Engineer: The target is the bacterial nicotinamide-nucleotide amidohydrolase PncC.

Target sequence: MNPEEKLNRLLAERQLTIALAESCTGGLISSRITDVAGSSNHFESGLVTYSNEAKEGFLRVPHDLIKTKGAVSAEVAEKMAQGVREVTGADIGLSVTGIAGPGGGSCEKPVGTVYMGLAVSGKSFVRKHKFSGDRLTIKKLTADEALKFAIDYLEGRVE

Starting minibinder: QLLDGDTVRYDFTPEEDALIDLMRDLRQRELATSSPELRAAYKAGYDAAEEELYASQRRRRPR

Co-folded model of the target and the binder:
């Protein structure tokens, strides 16, 4: 069973909905979720907030937070996940923000740095990854780990 | 300071959770109403709750 099929089954069993806030993945995670027949019962929306202005405007990520921490940060990933959960009414908000390259990296945040947020009632989580590979590989690995993050939460492995 | 693969958890206080619930309700009401006056009021309420939530988190969370 691939990750998107497993996620759909878990959401159905728990009668939960999910929404995505994507950036570097360009809609890839949402696309994989919708590849599963019946995903419309549990998938609310996927917002591709590629620019900082889109994160601020659609997800209400604070401007000062992006300015001080950067768009690729634990704090922005958390706010993106909270924002998409709020605007869509989903039970789970899942976000990714990262640097797919080949440019845009720094010494502190090299190419392949990705933060993922997961927001639920009463709490949120952030997971960090550093992936290796070219731009398309980093996007694919980000989608894989984002789906795994949601599955891990639903299976009680996120603490 | 997070390492590769690390997960960090953020718990909300009951007050912060109530603010989040209020924000979700006000957003739904804003989208549903055809009244410009009610829409503006719901947006203003959302913005006020959001400001309070952010202020609470800044007080409780490390810099």
């Amino acid at each position: 069973m691939n990750p998107e099929e497993k996620l759909n089954r878990l959401l159905a069993e728990r009668q939960l909905t999910i929404a995505l806030a994507e950036s570097c993945t360009g809609g890839l995670i949402s696309s994989r979720i919708t590849d599963v027949a019946g995903s419309s019962n549990h998938f609310e929306s996927g917002l591709v907030t590629y620019s900082n202005e889109a994160k601020e405007g659609f997800l209400r990520v604070p401007h000062d937070l992006i300015k001080t921490k950067g768009a690729v940060s634990a704090e922005v990933a958390e706010k993106m996940a909270q924002g998409v959960r709020e605007v869509t009414g989903a039970d789970i908000g899942l976000s990714v923000t990262g640097i797919a390259g080949p440019g845009g990296g720094s010494c502190e945040k090299p190419v392949g740095t990705v933060y993922m947020g997961l927001a639920v009632s009463g709490k949120s989580f952030v997971r960090k990854h550093k992936f290796s590979g070219d731009r398309l590989t980093i996007k694919k690995l980000t989608a894989d780990e984002a789906l795994k993050f949601a599955i891990d939460y639903l299976e009680g492995r996120v603490e | 300071q997070l390492l590769d693969g690390d997960t960090v958890r953020y718990d909300f206080t009951p007050e912060e959770d109530a603010l989040i619930d209020l924000m979700r309700d006000l957003r739904q009401r804003e989208l549903a109403t055809s009244s410009p006056e009610l829409r503006a009021a719901y947006k203003a309420g959302y913005d006020a709750a959001e400001e309070e939530l952010y202020a609470s988190q800044r007080r409780r969370r490390p810099r």

Analyst: All structures and binding changes here are a model's predictions, not experimental observations.

Engineer: The first mutant is D47G. In the binder's second helix, D47 forms a salt bridge with target R60. What happens?

Analyst: Predicted binding is essentially unchanged, so the starting design remains the running best. Glycine gives up the salt bridge, which appears dispensable here, perhaps because binder E50 also pairs with target R60.

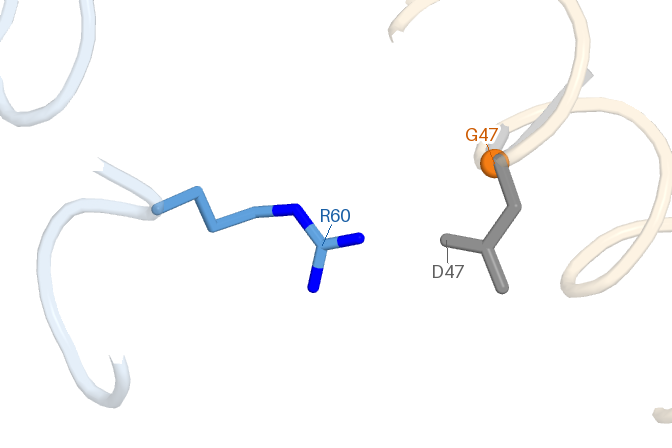
Binder edit D47G beside target R60, with the old side chain in gray, the new in orange and target residues in blue. Only one of the repeated predictions is pictured each time, with dashes for its possible hydrogen bonds; some don't hold up in repeat predictions, and the text doesn't count them.

Engineer: What about R9D? R9, on the binder's strand, lies against target F125 and E159, close to the similarly charged K123.

Analyst: It is predicted to impair binding severely and is dropped. The model finds no reliable docking arrangement. Although aspartate might seem to suit K123, it probably sacrifices arginine's reach along F125 and brings negative charge toward E159.

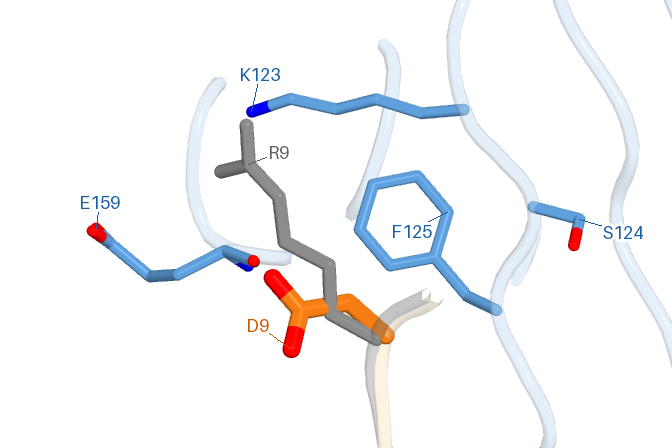
Binder edit R9D with target K123, S124, F125 and E159.

Engineer: And L31Y? L31, in the binder's first helix, only grazes target V87.

Analyst: That mutant underperforms in silico, so leucine stays. Tyrosine makes no lasting contact, and binder R24 comes away from target E86. The larger ring may sit poorly here, though the contacts explain little.

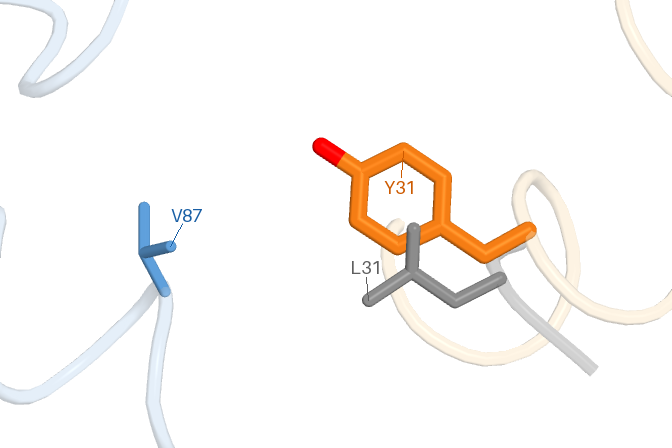
Binder edit L31Y near target V87.

Engineer: Y54, in the second helix, rests against target P62 and K79. How does Y54E fare?

Analyst: Predicted binding is improved, making this the running best. E54 forms a salt bridge with K79, suggesting that the lysine prefers a charged partner to a ring. Binder R27 and E30 also engage the region around target R60, while D47 loses its salt bridge there and binder Q57 its hydrogen bond to K79.

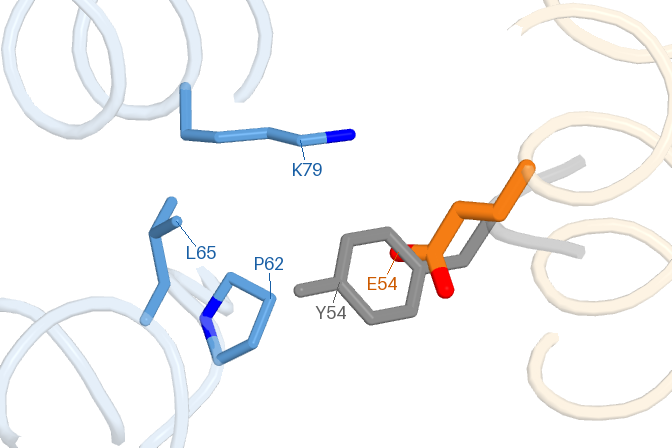
Binder edit Y54E with target P62, L65 and K79.

Engineer: Next are R9Q, D11E, E30S and L31Y together. R9 touches target F125 and hydrogen-bonds to the E159 backbone, and E30 pairs with target R60. D11 brushes target G122 and K123, and L31 brushes V87.

Analyst: Predicted binding is sharply reduced, and none is kept. Q9 retains the F125 and E159 contacts and E11 stays peripheral, but S30 and Y31 do not engage the target. The lost charges at 9 and 30 may matter, as may the tyrosine that underperforms alone, but their effects cannot be separated.

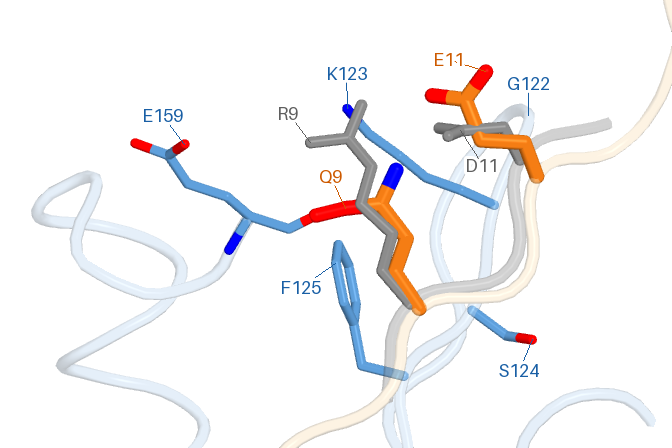
Binder edits R9Q and D11E with target G122, K123, S124, F125 and E159.

Engineer: What about R27G, Q28L, E30Q and E54Q? R27 lies against target R60 and V87 and bonds to the F58 backbone, while Q28 bonds to the backbone of E86 and V87. E30 and E54 pair with target R60 and K79, respectively.

Analyst: The combination underperforms badly in silico and is discarded. Positions 27, 28 and 30 let go of the target, and Q54 merely skims its R60 and P62. Binder D47 and E50 pair with that arginine instead, but apparently cannot make up for the combined losses. Glycine may also loosen the helix.

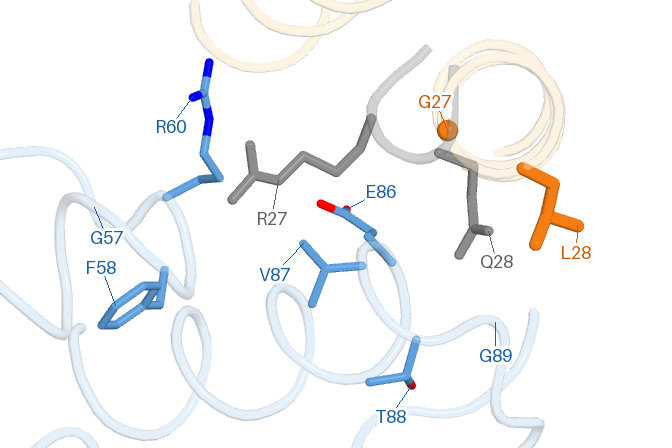
Binder edits R27G and Q28L with target F58, R60, E86 and V87.

Engineer: How about R9H alone, replacing the arginine that meets target F125 and E159 near K123?

Analyst: It is predicted to impair binding greatly, so arginine stays. Histidine still touches F125 and bonds to the E159 backbone, so the contacts do not explain the drop. Aspartate, glutamine and histidine are all shorter and lack a dependable positive charge, which suggests that arginine's reach or its attraction to E159 matters.

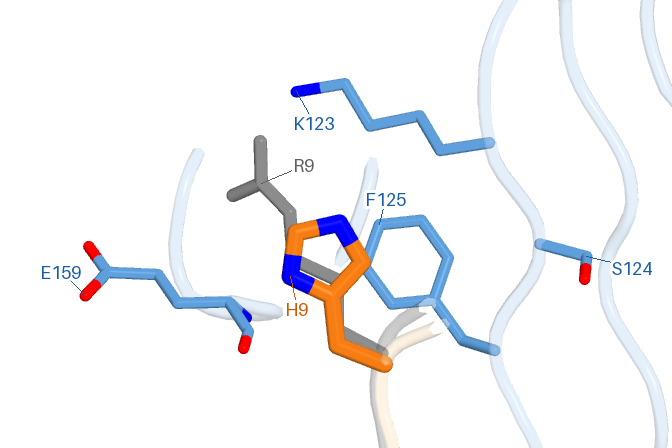
Binder edit R9H with target K123, S124, F125 and E159.

Engineer: D6 on the strand makes a backbone-to-backbone hydrogen bond with target K128. What does D6E do?

Analyst: It outperforms the running best in silico and takes its place. E6 makes the same backbone bond and nothing new. Glutamate generally suits strands better than aspartate, but that is only a possible explanation.

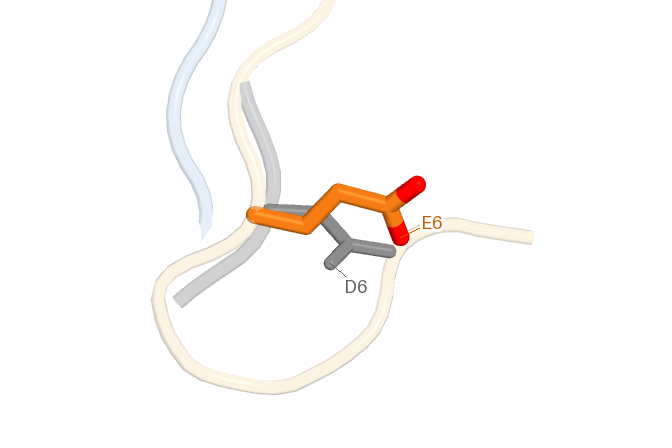
Binder edit D6E, with no target residue close enough to be drawn.

Engineer: Now take F12Y, D17N, K43Y and E50Q. F12, just past the strand, lies against target G122 and K123, and both it and D17 bond to the G122 backbone. K43 leans on target R60, while E50 only skims R60 and P62.

Analyst: Together they are predicted to improve binding, and all enter the running best. Y12 keeps its predecessor's contacts and adds hydrogen bonds to target E78 and S124. Y43 rests on target R60 without lysine's like charge, and Q50 bonds to that arginine's backbone. N17 loses its bond to G122. The new hydrogen bonds plausibly help, but no edit can be credited alone.

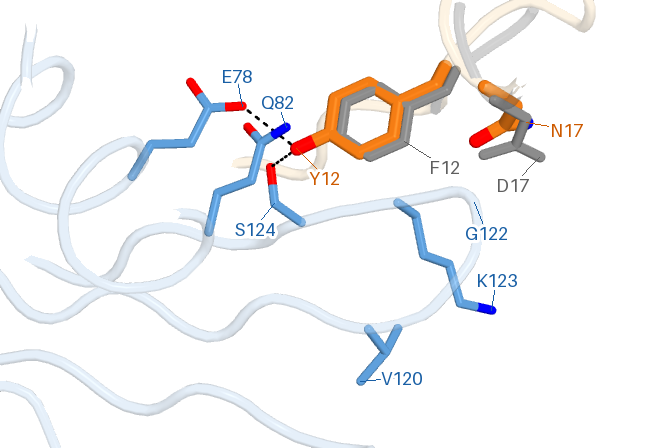
Binder edits F12Y and D17N with target E78, Q82, G122, K123 and S124.

Engineer: And D4T, T7Q, Y46Q and R61N? D4 touches target H129 and K130, bonding to the latter's backbone. T7 meets target F125 and F149 and bonds to R127. Y46 lies against target R60 and bonds to E86, and R61 pairs with target E78.

Analyst: Predicted binding is reduced, so the running best stands. T4 stays in place without the hydrogen bond, and Q7 keeps R127 but leaves the phenylalanines. Q46 loses E86, and N61 loses the salt bridge. Any of these losses could contribute.

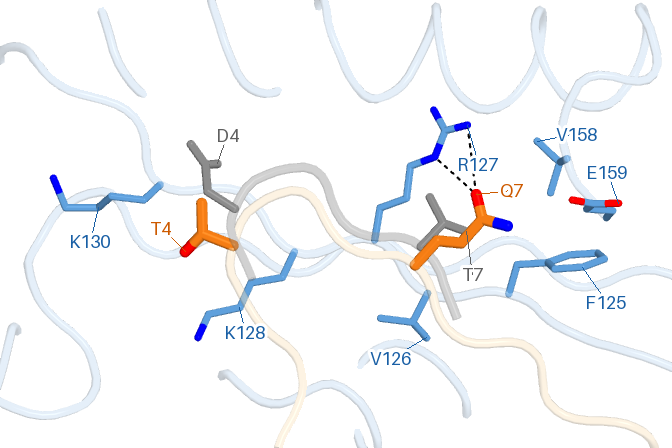
Binder edits T7Q and D4T with target F125, R127, K128 and K130.

Engineer: Next come E37A, E52R, S56H and R60T, this R60 being the binder's own. All lie in the second helix, and none has a persistent target contact.

Analyst: This mutant outperforms in silico and becomes the running best. The new residues also stay off the target. Binder R27 gains contact with target E86 as binder M23 loses it, which hardly explains the gain. An indirect effect through helix stability or overall charge is possible.

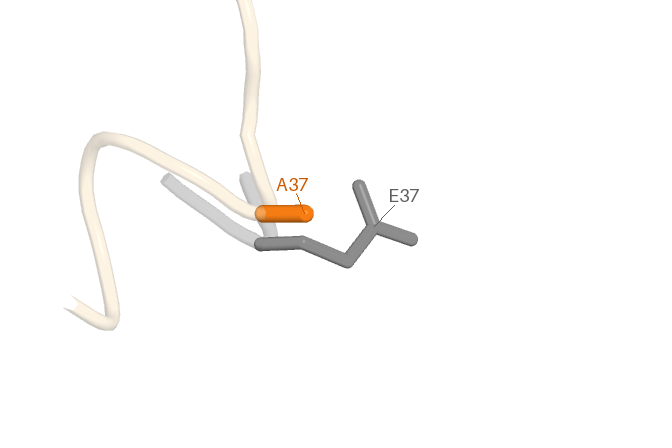
Binder edit E37A, with no target residue near enough to be shown.

Engineer: What of L3V, N17H, D47S and L53F? L3, N17 and L53 lightly touch target K128, G122 and K79, respectively, and D47 again pairs with target R60.

Analyst: The set is predicted to impair binding and is not kept. H17 bonds to target S121 and lies against G122, while V3 and F53 remain marginal. S47 loses the salt bridge, and binder V8 loses its packing against target V126. The bridge is expendable in the starting design, so I cannot assume it accounts for this result.

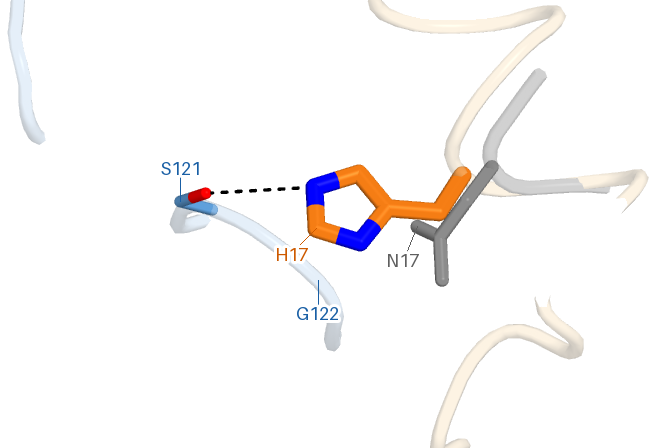
Binder edit N17H with target S121 and G122.

Engineer: What if E6D restores the aspartate, where E6 bonds through its backbone to target K128?

Analyst: Predicted binding is about the same, and E6 stays. The backbone bond survives. This casts doubt on the earlier advantage of glutamate, which may be small or depend on the rest of the binder.

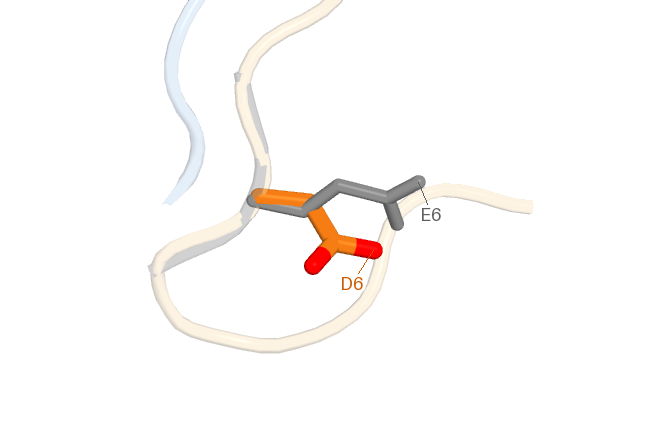
Binder edit E6D, with no target residue within drawing range.

Engineer: Consider L2Q, Q50K, L53K and R61Y. L2 nestles against target Y115, V126 and K128, with a backbone bond to K128. Q50 bonds to the backbone of target R60, L53 grazes K79, and R61 pairs with E78.

Analyst: Predicted binding is greatly reduced, and the edits are rejected. Q2 retains only a faint touch on K128, and binder E6 loses its backbone bond there. K50 puts positive charge beside target R60, and Y61 leaves E78. K53 gains a salt bridge with target E86, but the loosened strand and the repulsion may outweigh it.

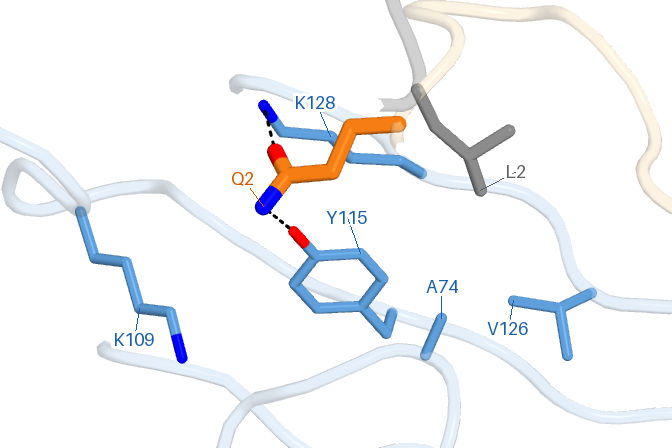
Binder edit L2Q with target Y115, V126 and K128.

Engineer: How do L2M, R24V, R27E and D47S fare? L2 fills that same patch, and D47 pairs with target R60. R24 touches target E86 and bonds to the G89 backbone, near R85. R27 bonds to the target's F58 backbone and lies across its R60, E86 and V87.

Analyst: They underperform in silico, leaving the running best as it is. M2 preserves leucine's contacts and adds target R127. V24 keeps only E86, and S47 disengages. E27 pairs with target R60 but loses the F58 bond and faces E86's negative charge. The arginines' backbone bonds may be worth more than relief from nearby positive charges, though no edit is isolated.

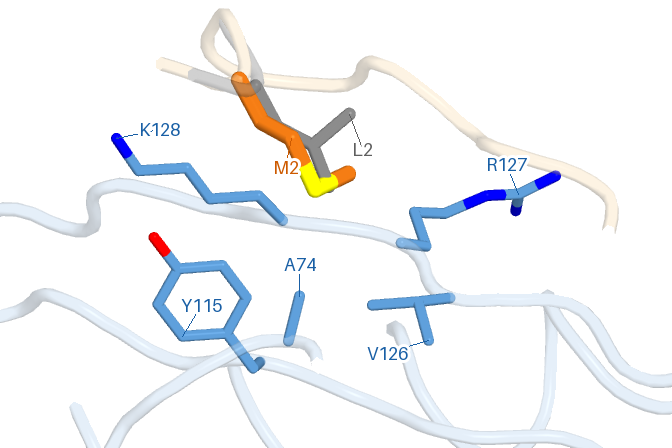
Binder edit L2M with target Y115, V126, R127 and K128.

Engineer: And L2D, D4E, R27I and R58Y? L2 and R27 have the contacts just described, D4 meets target H129 and K130, and R58 makes no regular contact.

Analyst: This mutant is predicted to impair binding and is set aside. D2 leaves its patch, E4 only brushes target K128, and binder G5 loses its backbone bond to K128. I27 keeps arginine's packing without the F58 bond, and Y58 stays clear of the target. As with the glutamine mutant, a polar residue at position 2 accompanies weaker strand pairing, suggesting that a hydrophobic anchor holds this end down.

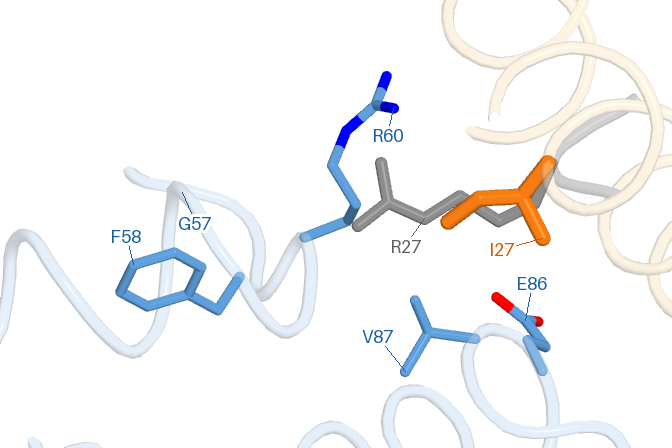
Binder edit R27I with target F58, R60, E86 and V87.

Engineer: Which design is best overall?

Analyst: The one carrying Y54E, D6E, F12Y, D17N, K43Y, E50Q, E37A, E52R, S56H and R60T. Its predicted binding is far better than the starting design's, and its interface is modelled with confidence.

Final sequence: QLLDGETVRYDYTPEENALIDLMRDLRQRELATSSPALRAAYYAGYDAAQERLEAHQRRTRPR

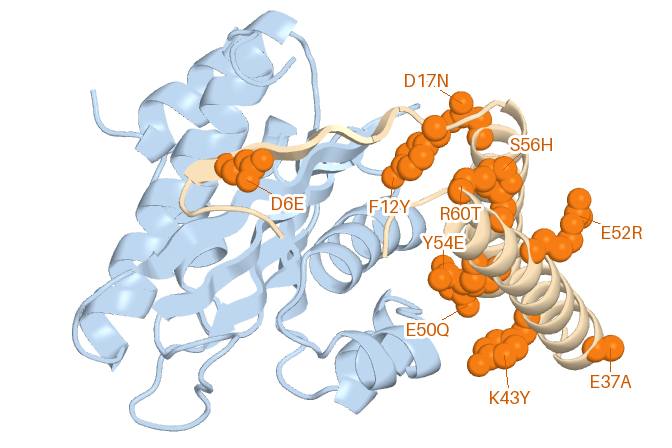
The final complex, with the target pale blue, the binder pale orange and side chains that differ from the start as orange spheres.

Engineer: So what does this target want from a binder?

Analyst: The predictions favor a strand paired backbone to backbone with target S124, V126 and K128. Around that pairing, they favor a hydrophobic residue at binder position 2 against target Y115 and V126, arginine at 9 over F125, and tyrosine at 12 bonding to E78, Q82 and S124.

On the binder's helices, they favor arginines at 24 and 27 reaching the target backbone at G89 and F58, tyrosines at 43 and 46 with glutamine at 50 around target R60, and glutamate at 54 for target K79. Binder E30 and R61 supply opposite charges for target R60 and E78. Single edits support R9 and E54 most directly, while the other side-chain preferences rest on combined edits.

The predictions argue against replacing R9 or putting tyrosine at 31 and, more tentatively, against a polar residue at 2, lysine at 50, or stripping the helices of their polar contacts.